The target was the CsbD-like domain-containing protein from Sandaracinus amylolyticus.

Target sequence: MTWDDIAARWRQLKGQVKTEFGKLDDDTFDAIGGDRERLVAALEEKYGYPKEHAVQRVDSWVSRLDLRSRPASATATT

Starting nanobody, numbered sequentially along the chain: QVQLQESGGGLVQTGGSLRLSCKASGRPFEDFAMAWSRQAPGKQREFVASIITFNGRTYYSGSVKGRFTVSRDNAKETVYLQMNDLKPEDSAVYYCAADESYQNPRNIDAYDYWGRGTQVTVSS

Structure prediction before any mutation:
């Protein structure tokens, strides 16, 4: 998934986000709004991670999300 | 899901040494602050030592400082507790714990994941 895809689906992803990042409260989830840099900043603040590790964890999550959330092959009728 | 498995407990004489190990699985090891706690019969669980796995920063209770050393091996996803100069009052079940936040390394109530424990008994 791209970050544009994540932003577009942010509310739908809430359960997966809360499972992955259990220390984020609802206000923080809403403030992130699917923005990668805001999620990185939230991990720095809520988890105490240095930026390097917060980035690693966010990118790792997106990689696993792509594996679990692959869109079904589209047989679009146009 | 995070799983923690302690090993290395046993019976040792006063003045002796033991090394405990805790293998972590289920999440990238560098996400964790890892801690050791202990509980003796009739006592409350107490903080012993902890380590931030990403940078290796360590914390100790006053009762074990200078005698115990916490360390990690990120390649093996394992934390160790080297216990030297053991005393009868060190006898307890030792528990490994993990938390996904680095912010409260000394506070055992902040740790979300716990192992089953390993018995350490120090004889006179």
């Amino acid at each position: 998934m791209t970050w544009d895809d994540i932003a577009a689906r942010w509310r739908q992803l809430k359960g997966q986000v809360k499972t992955e990042f259990g220390k984020l409260d609802d206000d923080t989830f809403d403030a992130i709004g699917g923005d990668r840099e805001r999620l990185v900043a939230a991990l720095e603040e809520k988890y105490g991670y240095p930026k390097e590790h917060a980035v690693q964890r966010v990118d790792s999550w997106v990689s696993r999300l792509d594996l679990r959330s692959r869109p079904a092959s589209a047989t679009a009728t146009t | 899901q995070v799983q923690l498995q302690e090993s290395g407990g046993g019976l040792v004489q006063t003045g002796g040494s033991l090394r405990l190990s805790c293998k972590a699985s289920g999440r990238p090891f560098e996400d964790f602050a890892m801690a050791w706690s202990r509980q003796a019969p009739g006592k409350q669980r107490e903080f012993v030592a902890s380590i931030i796995t990403f940078n290796g920063r360590t914390y100790y209770s006053g009762s074990v400082k200078g005698r115990f050393t916490v360390s990690r091996d990120n390649a093996k996803e394992t934390v160790y507790l080297q216990m030297n100069d053991l005393k009868p009052e060190d006898s307890a079940v030792y528990y490994c714990a993990a938390d996904e936040s680095y912010q409260n390394p000394r506070n055992i109530d902040a740790y979300d994941y716990w192992g089953r424990g390993t018995q350490v008994t120090v004889s006179s």

All structures and binding effects here were calculated, and would have to be confirmed by experiment.

The first design made the mutation Asp31→Gly in the nanobody's CDR1. The aspartate had formed a salt bridge with target Arg57, a hydrogen bond to His53 and a backbone hydrogen bond to Tyr49. Glycine was predicted to be very damaging, and the starting design remained the current lead. No reliable binding pose emerged, plausibly because glycine offered His53 and Arg57 no side chain and loosened the loop.

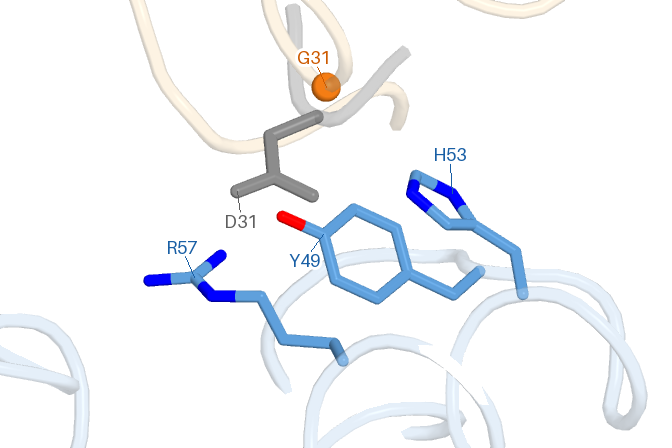
Asp31→Gly near target Tyr49, His53 and Arg57, with the old side chain gray, the new residue orange and the target's residues blue. In every panel, a dashed line is a polar contact in that particular model; a bond that most other predictions lack is treated as absent in the text.

Next came Tyr102→Ile with Gln103→Lys in CDR3. Tyr102 had shared a backbone hydrogen bond with target Tyr47 and covered the Gly48–Tyr49–Pro50 loop, while Gln103 had bonded to the target's Glu45 backbone and rested against Tyr47 and Gly48. The pair was predicted to bind more tightly and became the current lead. Both hydrogen bonds survived, Ile102 gave up target Pro50, and Lys103 added target Lys46. Nanobody Arg27 also gained a bond to the target's Glu20 backbone. Branched isoleucine may have steadied CDR3, or lysine may have suited the carbonyls at the end of the target helix, but neither was tested alone.

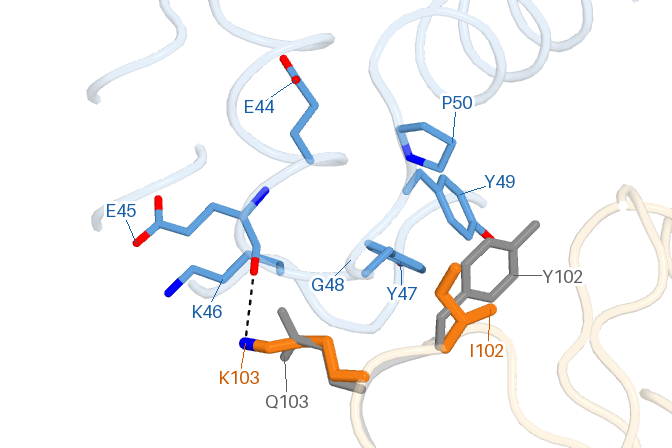
Tyr102→Ile and Gln103→Lys along the target stretch from Glu44 to Pro50.

Ser101→Gly removed a small CDR3 side chain that had nestled against target Lys23 and Tyr47. The modelled interaction got much weaker. Glycine only grazed those two residues, suggesting that the serine supplied useful packing, restrained the loop, or both.

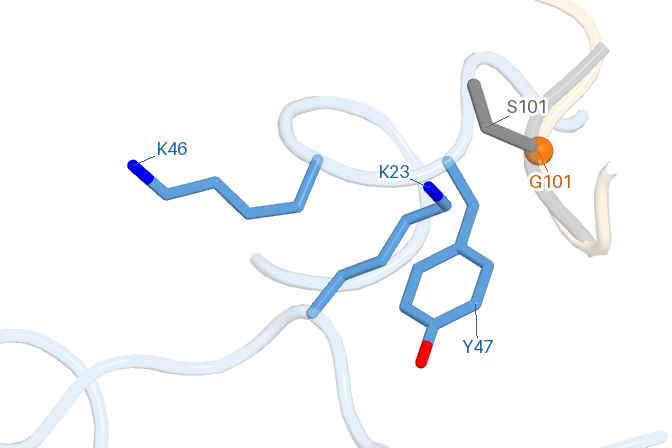
Ser101→Gly beside target Lys23, Lys46 and Tyr47.

Ser101→Arg put a long, positive side chain in the same spot by target Lys23 and Tyr47. It was strongly disfavored by the calculation, which could not place the nanobody with confidence. Crowding and repulsion from the lysine were both plausible causes.

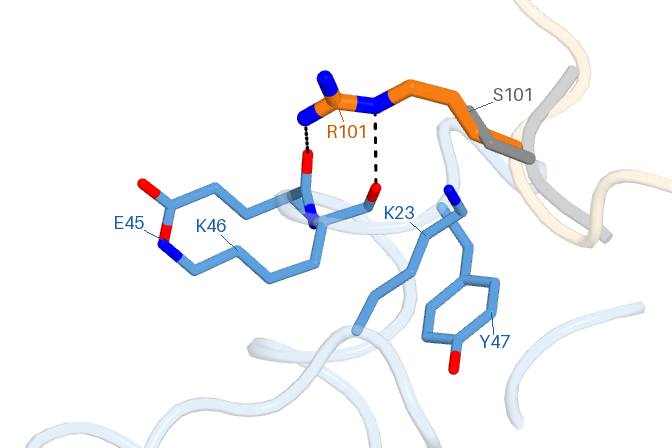
Ser101→Arg with target Lys23, Glu45, Lys46 and Tyr47.

Glu100→Pro replaced a CDR3 residue that had leaned on target Tyr47, made a backbone hydrogen bond to Tyr49 and paired with Arg57. This was predicted to destabilize the complex severely, and no trustworthy pose was found. Proline has neither a negative charge nor a backbone NH, and its ring may also have bent the loop out of shape.

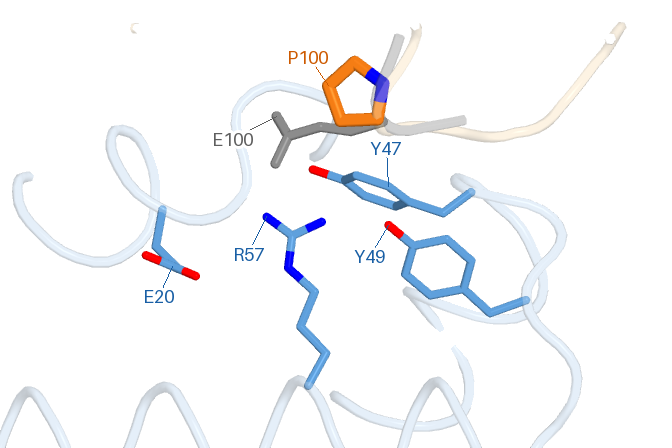
Glu100→Pro overlaid on the earlier design's pose, with target Glu20, Tyr47, Tyr49 and Arg57.

Ser101→Asn returned to the serine lying against target Lys23 and Tyr47. The mutation was predicted to be tolerated, with no real gain, and was not carried forward. Asparagine touched the same two residues, so there seemed to be room for a slightly larger neutral, polar group.

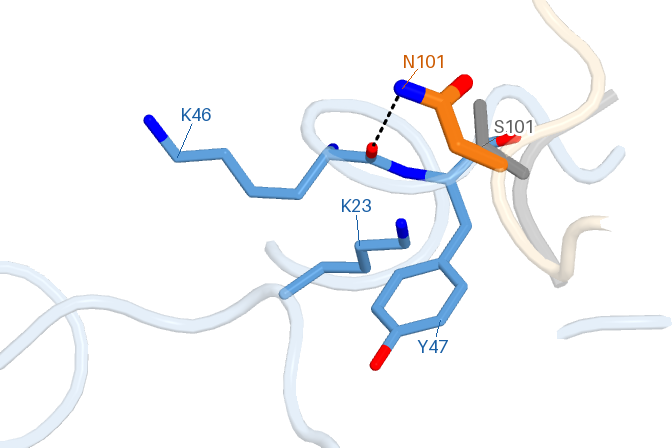
Ser101→Asn next to target Lys23, Lys46 and Tyr47.

Asp99→Thr altered a CDR3 residue that had formed a salt bridge with target Lys23. It was predicted to be advantageous and joined the current lead. Threonine hardly reached Lys23. Elsewhere, nanobody Glu30 settled against target His53, and nanobody Arg27 lost its salt bridge to target Glu20. These contacts did not readily explain the gain, although nanobody Asp112 also paired with Lys23 and may have made a second acid unnecessary.

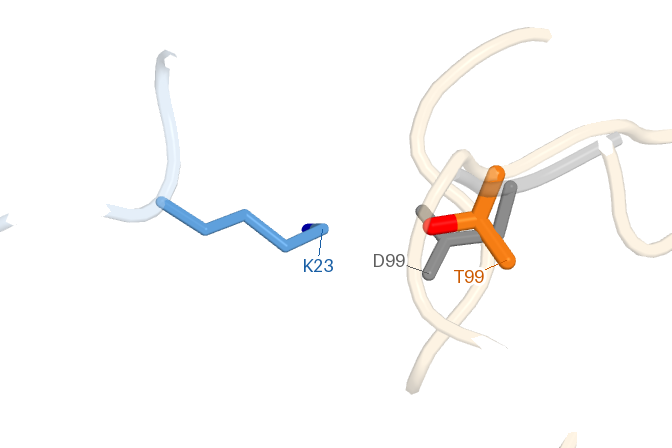
Asp99→Thr and target Lys23.

Asp31→Thr was then combined with Phe54→Asn. Asp31 had engaged target Tyr49, His53 and Arg57, and Phe54, in CDR2, had lain against target Pro50 and His53. This design was predicted to bind far more weakly and gave no dependable pose. Branching at position 31 or loss of the ring at 54 could have been responsible, and the two effects could not be separated.

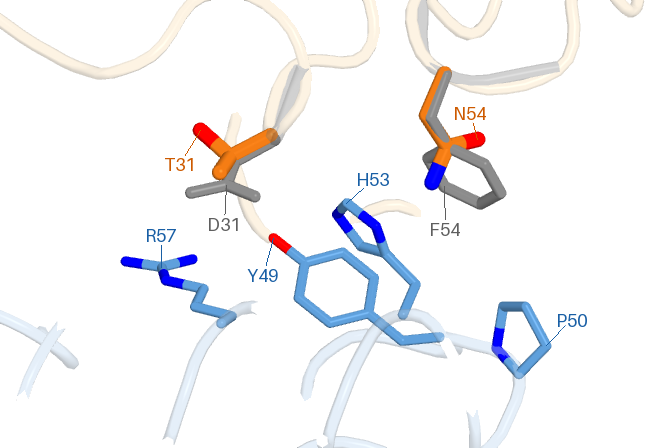
Asp31→Thr and Phe54→Asn superimposed on the earlier design's pose, with target Tyr49, Pro50, His53 and Arg57.

Phe54→Leu exchanged the ring on target Pro50 and His53 for an aliphatic side chain. The modelled interaction got weaker. Leucine still reached both residues, although nanobody Glu30 no longer rested on His53. A flat aromatic face probably fitted the proline and histidine rings better than a branched hydrocarbon did.

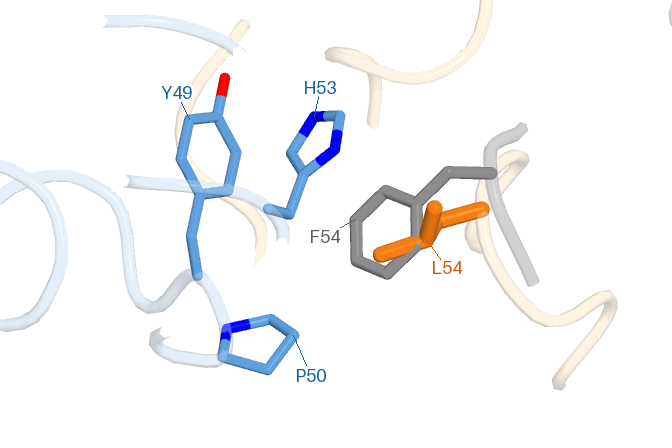
Phe54→Leu by target Tyr49, Pro50 and His53.

Glu100→Leu with Ser101→Asp moved a negative charge one step along CDR3. Glu100 had contacted target Tyr47, Tyr49 and Arg57, and Ser101 had touched target Lys23. The combination was predicted to be highly damaging. Asp101 gained a salt bridge to Lys23 and Leu100 kept the backbone bond to Tyr49, but target Arg57 lost its salt bridges to both nanobody positions 100 and 31. Leaving that arginine without a countercharge was a likely cost, though either mutation could have contributed.

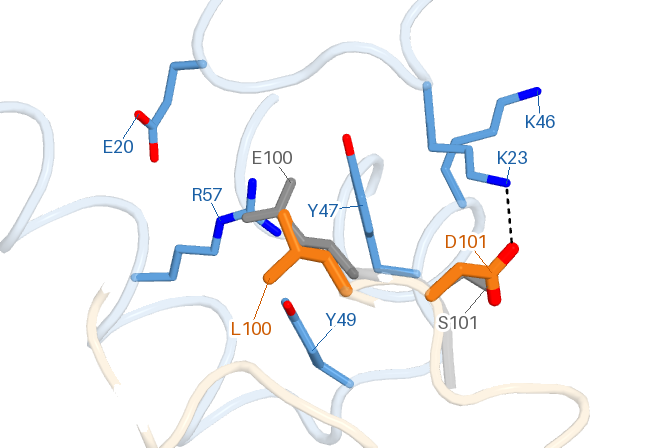
Glu100→Leu and Ser101→Asp among target Glu20, Lys23, Lys46, Tyr47, Tyr49 and Arg57.

Another design paired Asp31→Leu with Lys103→Asn. The aspartate had made polar contacts with target Tyr49, His53 and Arg57, while the lysine had bonded to the target's Glu45 backbone and run alongside Lys46 through Gly48. The calculation heavily disfavored the pair and settled on no clear binding mode. Leucine's side chain cannot hydrogen-bond to His53, and asparagine may have been too short to reach Glu45, so either might have been at fault.

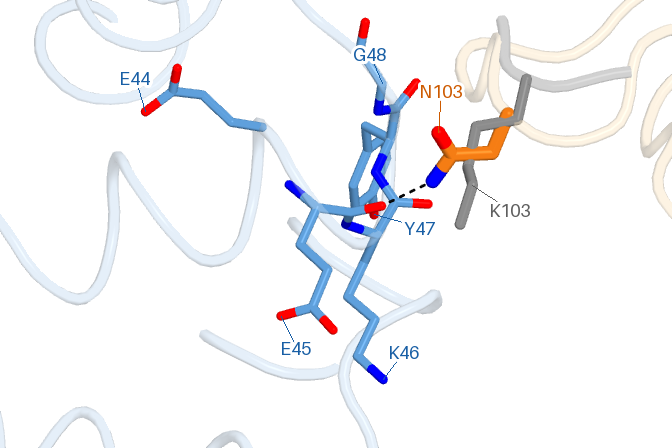
Lys103→Asn beside the target segment from Glu44 to Gly48.

Phe54→Asn and Glu100→Leu were next tried together, replacing the ring on target Pro50 and His53 and the acid paired with target Arg57. Predicted binding was much weaker, with no convincing pose. Both mutations had appeared in other poorly rated pairs, consistent with the ring and the charge mattering, but neither was examined by itself.

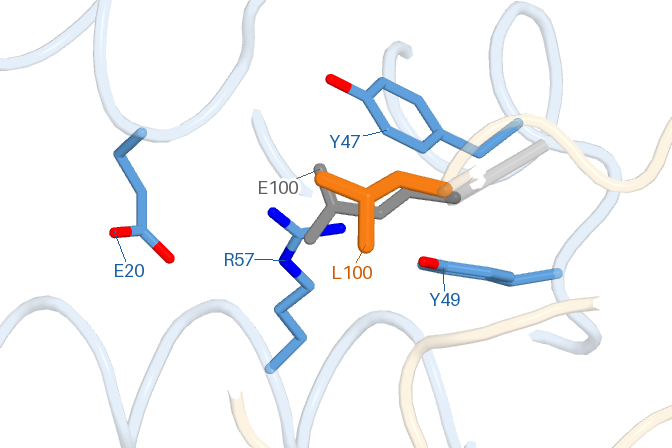
Glu100→Leu placed on the earlier design's pose, with target Glu20, Tyr47, Tyr49 and Arg57.

Asp31→Asn neutralized the residue that had hydrogen-bonded to target Tyr49 and His53 and formed a salt bridge with Arg57. This was predicted to stabilize the complex, and the design became the current lead. Asparagine kept both hydrogen bonds and still lay against Arg57, giving up only the salt bridge. Shape and hydrogen bonding therefore seemed to matter more here than charge. A neutral amide may have been easier to bury while nanobody Glu100 continued to balance the arginine.

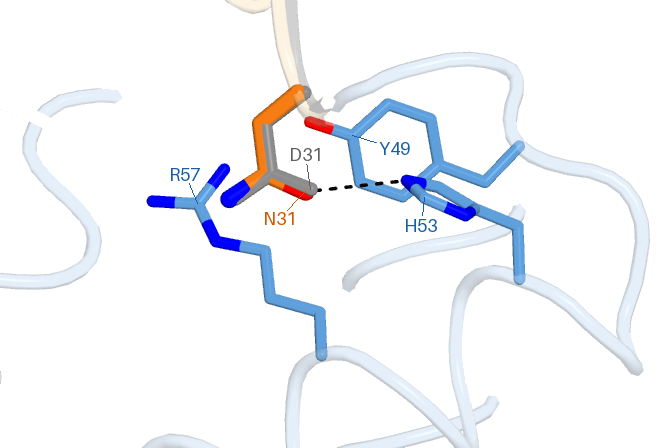
Asp31→Asn with target Tyr49, His53 and Arg57.

Arg27→Lys came with Phe54→Tyr. Arg27, in CDR1, had hydrogen-bonded to the backbone of target Thr19 and Glu20 while sitting near the like charge of target Arg57, and Phe54 had covered target Pro50 and His53. The design was predicted to bind more weakly. Tyr54 preserved the ring contacts, whereas Lys27 merely brushed Thr19. The lost arginine hydrogen bonds were the more visible explanation, although a penalty from the added hydroxyl could not be excluded.

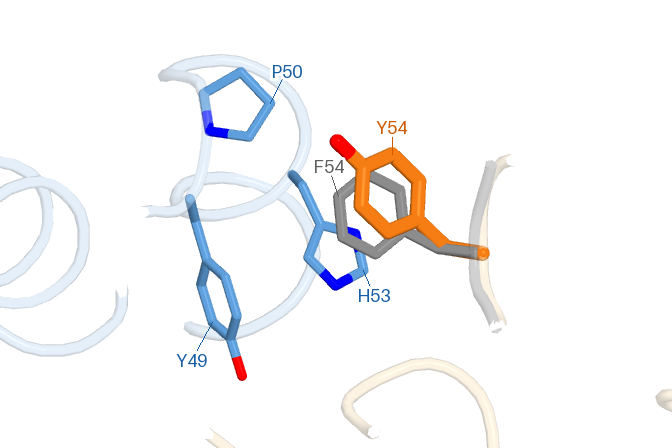
Phe54→Tyr near target Tyr49, Pro50 and His53.

Ser101→Tyr introduced a large ring where serine had met target Lys23 and Tyr47. It was predicted to destabilize the complex. The tyrosine touched target Lys46 and Tyr47 but not Lys23, and nanobody Lys103 lost its contact with Tyr47, suggesting that the extra bulk disturbed neighboring packing.

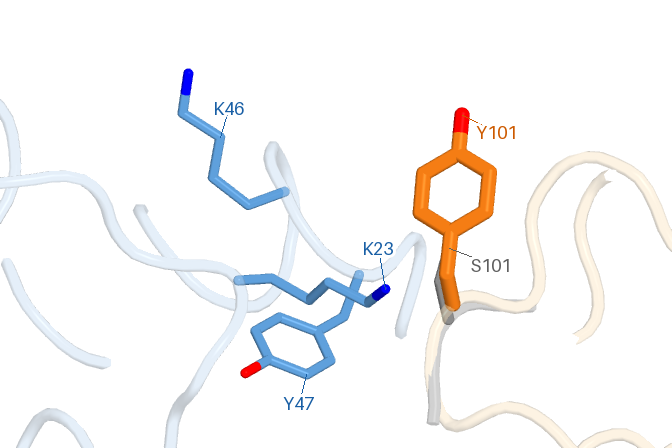
Ser101→Tyr alongside target Lys23, Lys46 and Tyr47.

Ile102→Ala trimmed the CDR3 residue that had bonded to the target's Tyr47 backbone and rested on Gly48 and Tyr49. The modelled interaction weakened. Alanine retained the backbone bond but lost the packing, and nanobody Glu100 lost its hydrogen bond to target Tyr49. A larger side chain apparently helped seat this part of CDR3, and new contacts from nanobody Phe54 and Ser101 did not compensate.

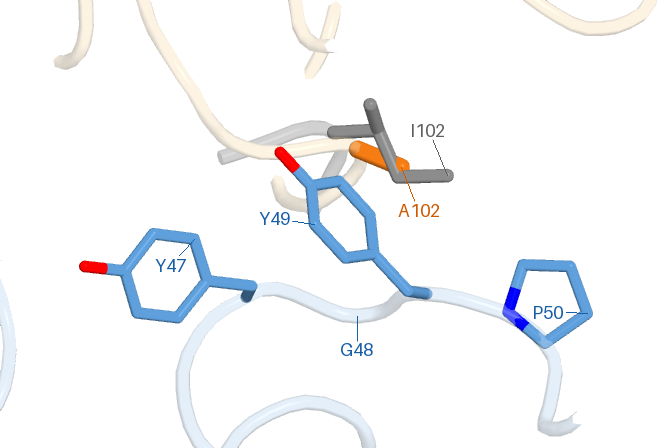
Ile102→Ala facing target Tyr47, Gly48, Tyr49 and Pro50.

Glu30→Ile changed a CDR1 residue that had touched target His53 and made a backbone hydrogen bond to it. Predicted binding was essentially unchanged, and the current lead kept its glutamate. Isoleucine stayed against His53 without the hydrogen bond, so the acid seemed dispensable.

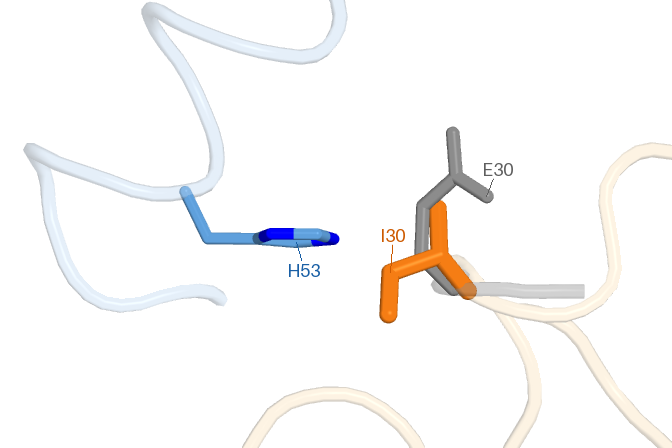
Glu30→Ile and target His53.

Ser101→Arg was tried again, now alongside Thr99 and Asn31, at a serine still resting on target Lys23 and Tyr47. It was disfavored by the calculation. This time a pose was obtained, in which arginine touched both residues but brought its positive charge close to Lys23, supporting repulsion as one cause.

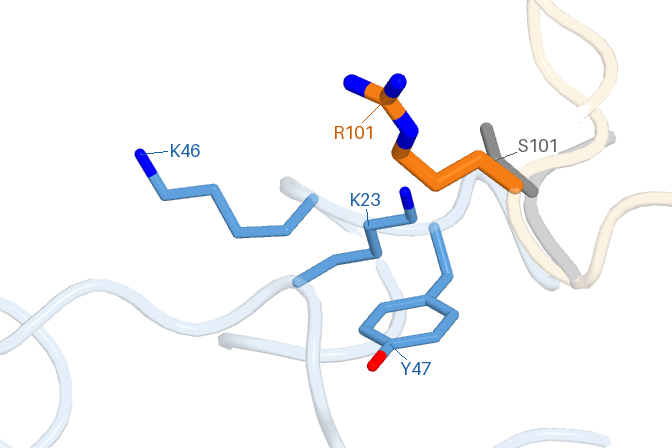
Ser101→Arg near target Lys23, Lys46 and Tyr47.

The best design overall carried Asp31→Asn, Asp99→Thr, Tyr102→Ile and Gln103→Lys. It was predicted to bind much more tightly than the starting nanobody, with a confidently modelled interface.

Final sequence: QVQLQESGGGLVQTGGSLRLSCKASGRPFENFAMAWSRQAPGKQREFVASIITFNGRTYYSGSVKGRFTVSRDNAKETVYLQMNDLKPEDSAVYYCAATESIKNPRNIDAYDYWGRGTQVTVSS

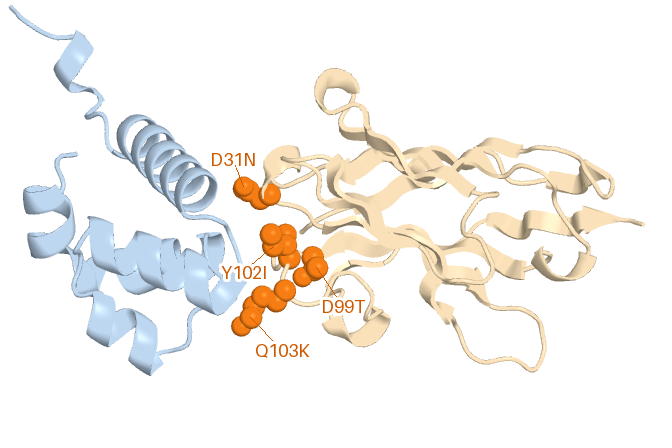
The whole final complex, with the target pale blue, the nanobody pale orange and the side chains that differ from the start as orange spheres.

Taken together, the predictions favored a binder that gripped the target's Tyr47–Pro50 stretch with CDR3 and met target His53 and Arg57 with help from CDR1 and CDR2. On the nanobody, that meant glutamate at 100 to pair with Arg57, a compact hydrogen-bonding residue at 31, preferably asparagine, and phenylalanine at 54 against Pro50 and His53. Position 101 suited serine or asparagine, 102 a substantial hydrophobic side chain such as isoleucine, and 99 threonine over aspartate. Arginine at 27 and lysine at 103 reached the target backbone, though the evidence for both came only from paired mutations, and position 30 accepted isoleucine as readily as glutamate.

The calculations argued against glycine at 31 or 101, proline at 100, bulk or positive charge at 101, leucine at 54 and alanine at 102. They also gave no reason to collect salt bridges for their own sake, since two favored mutations each removed one, while every design lacking Glu100 was predicted to bind far more weakly.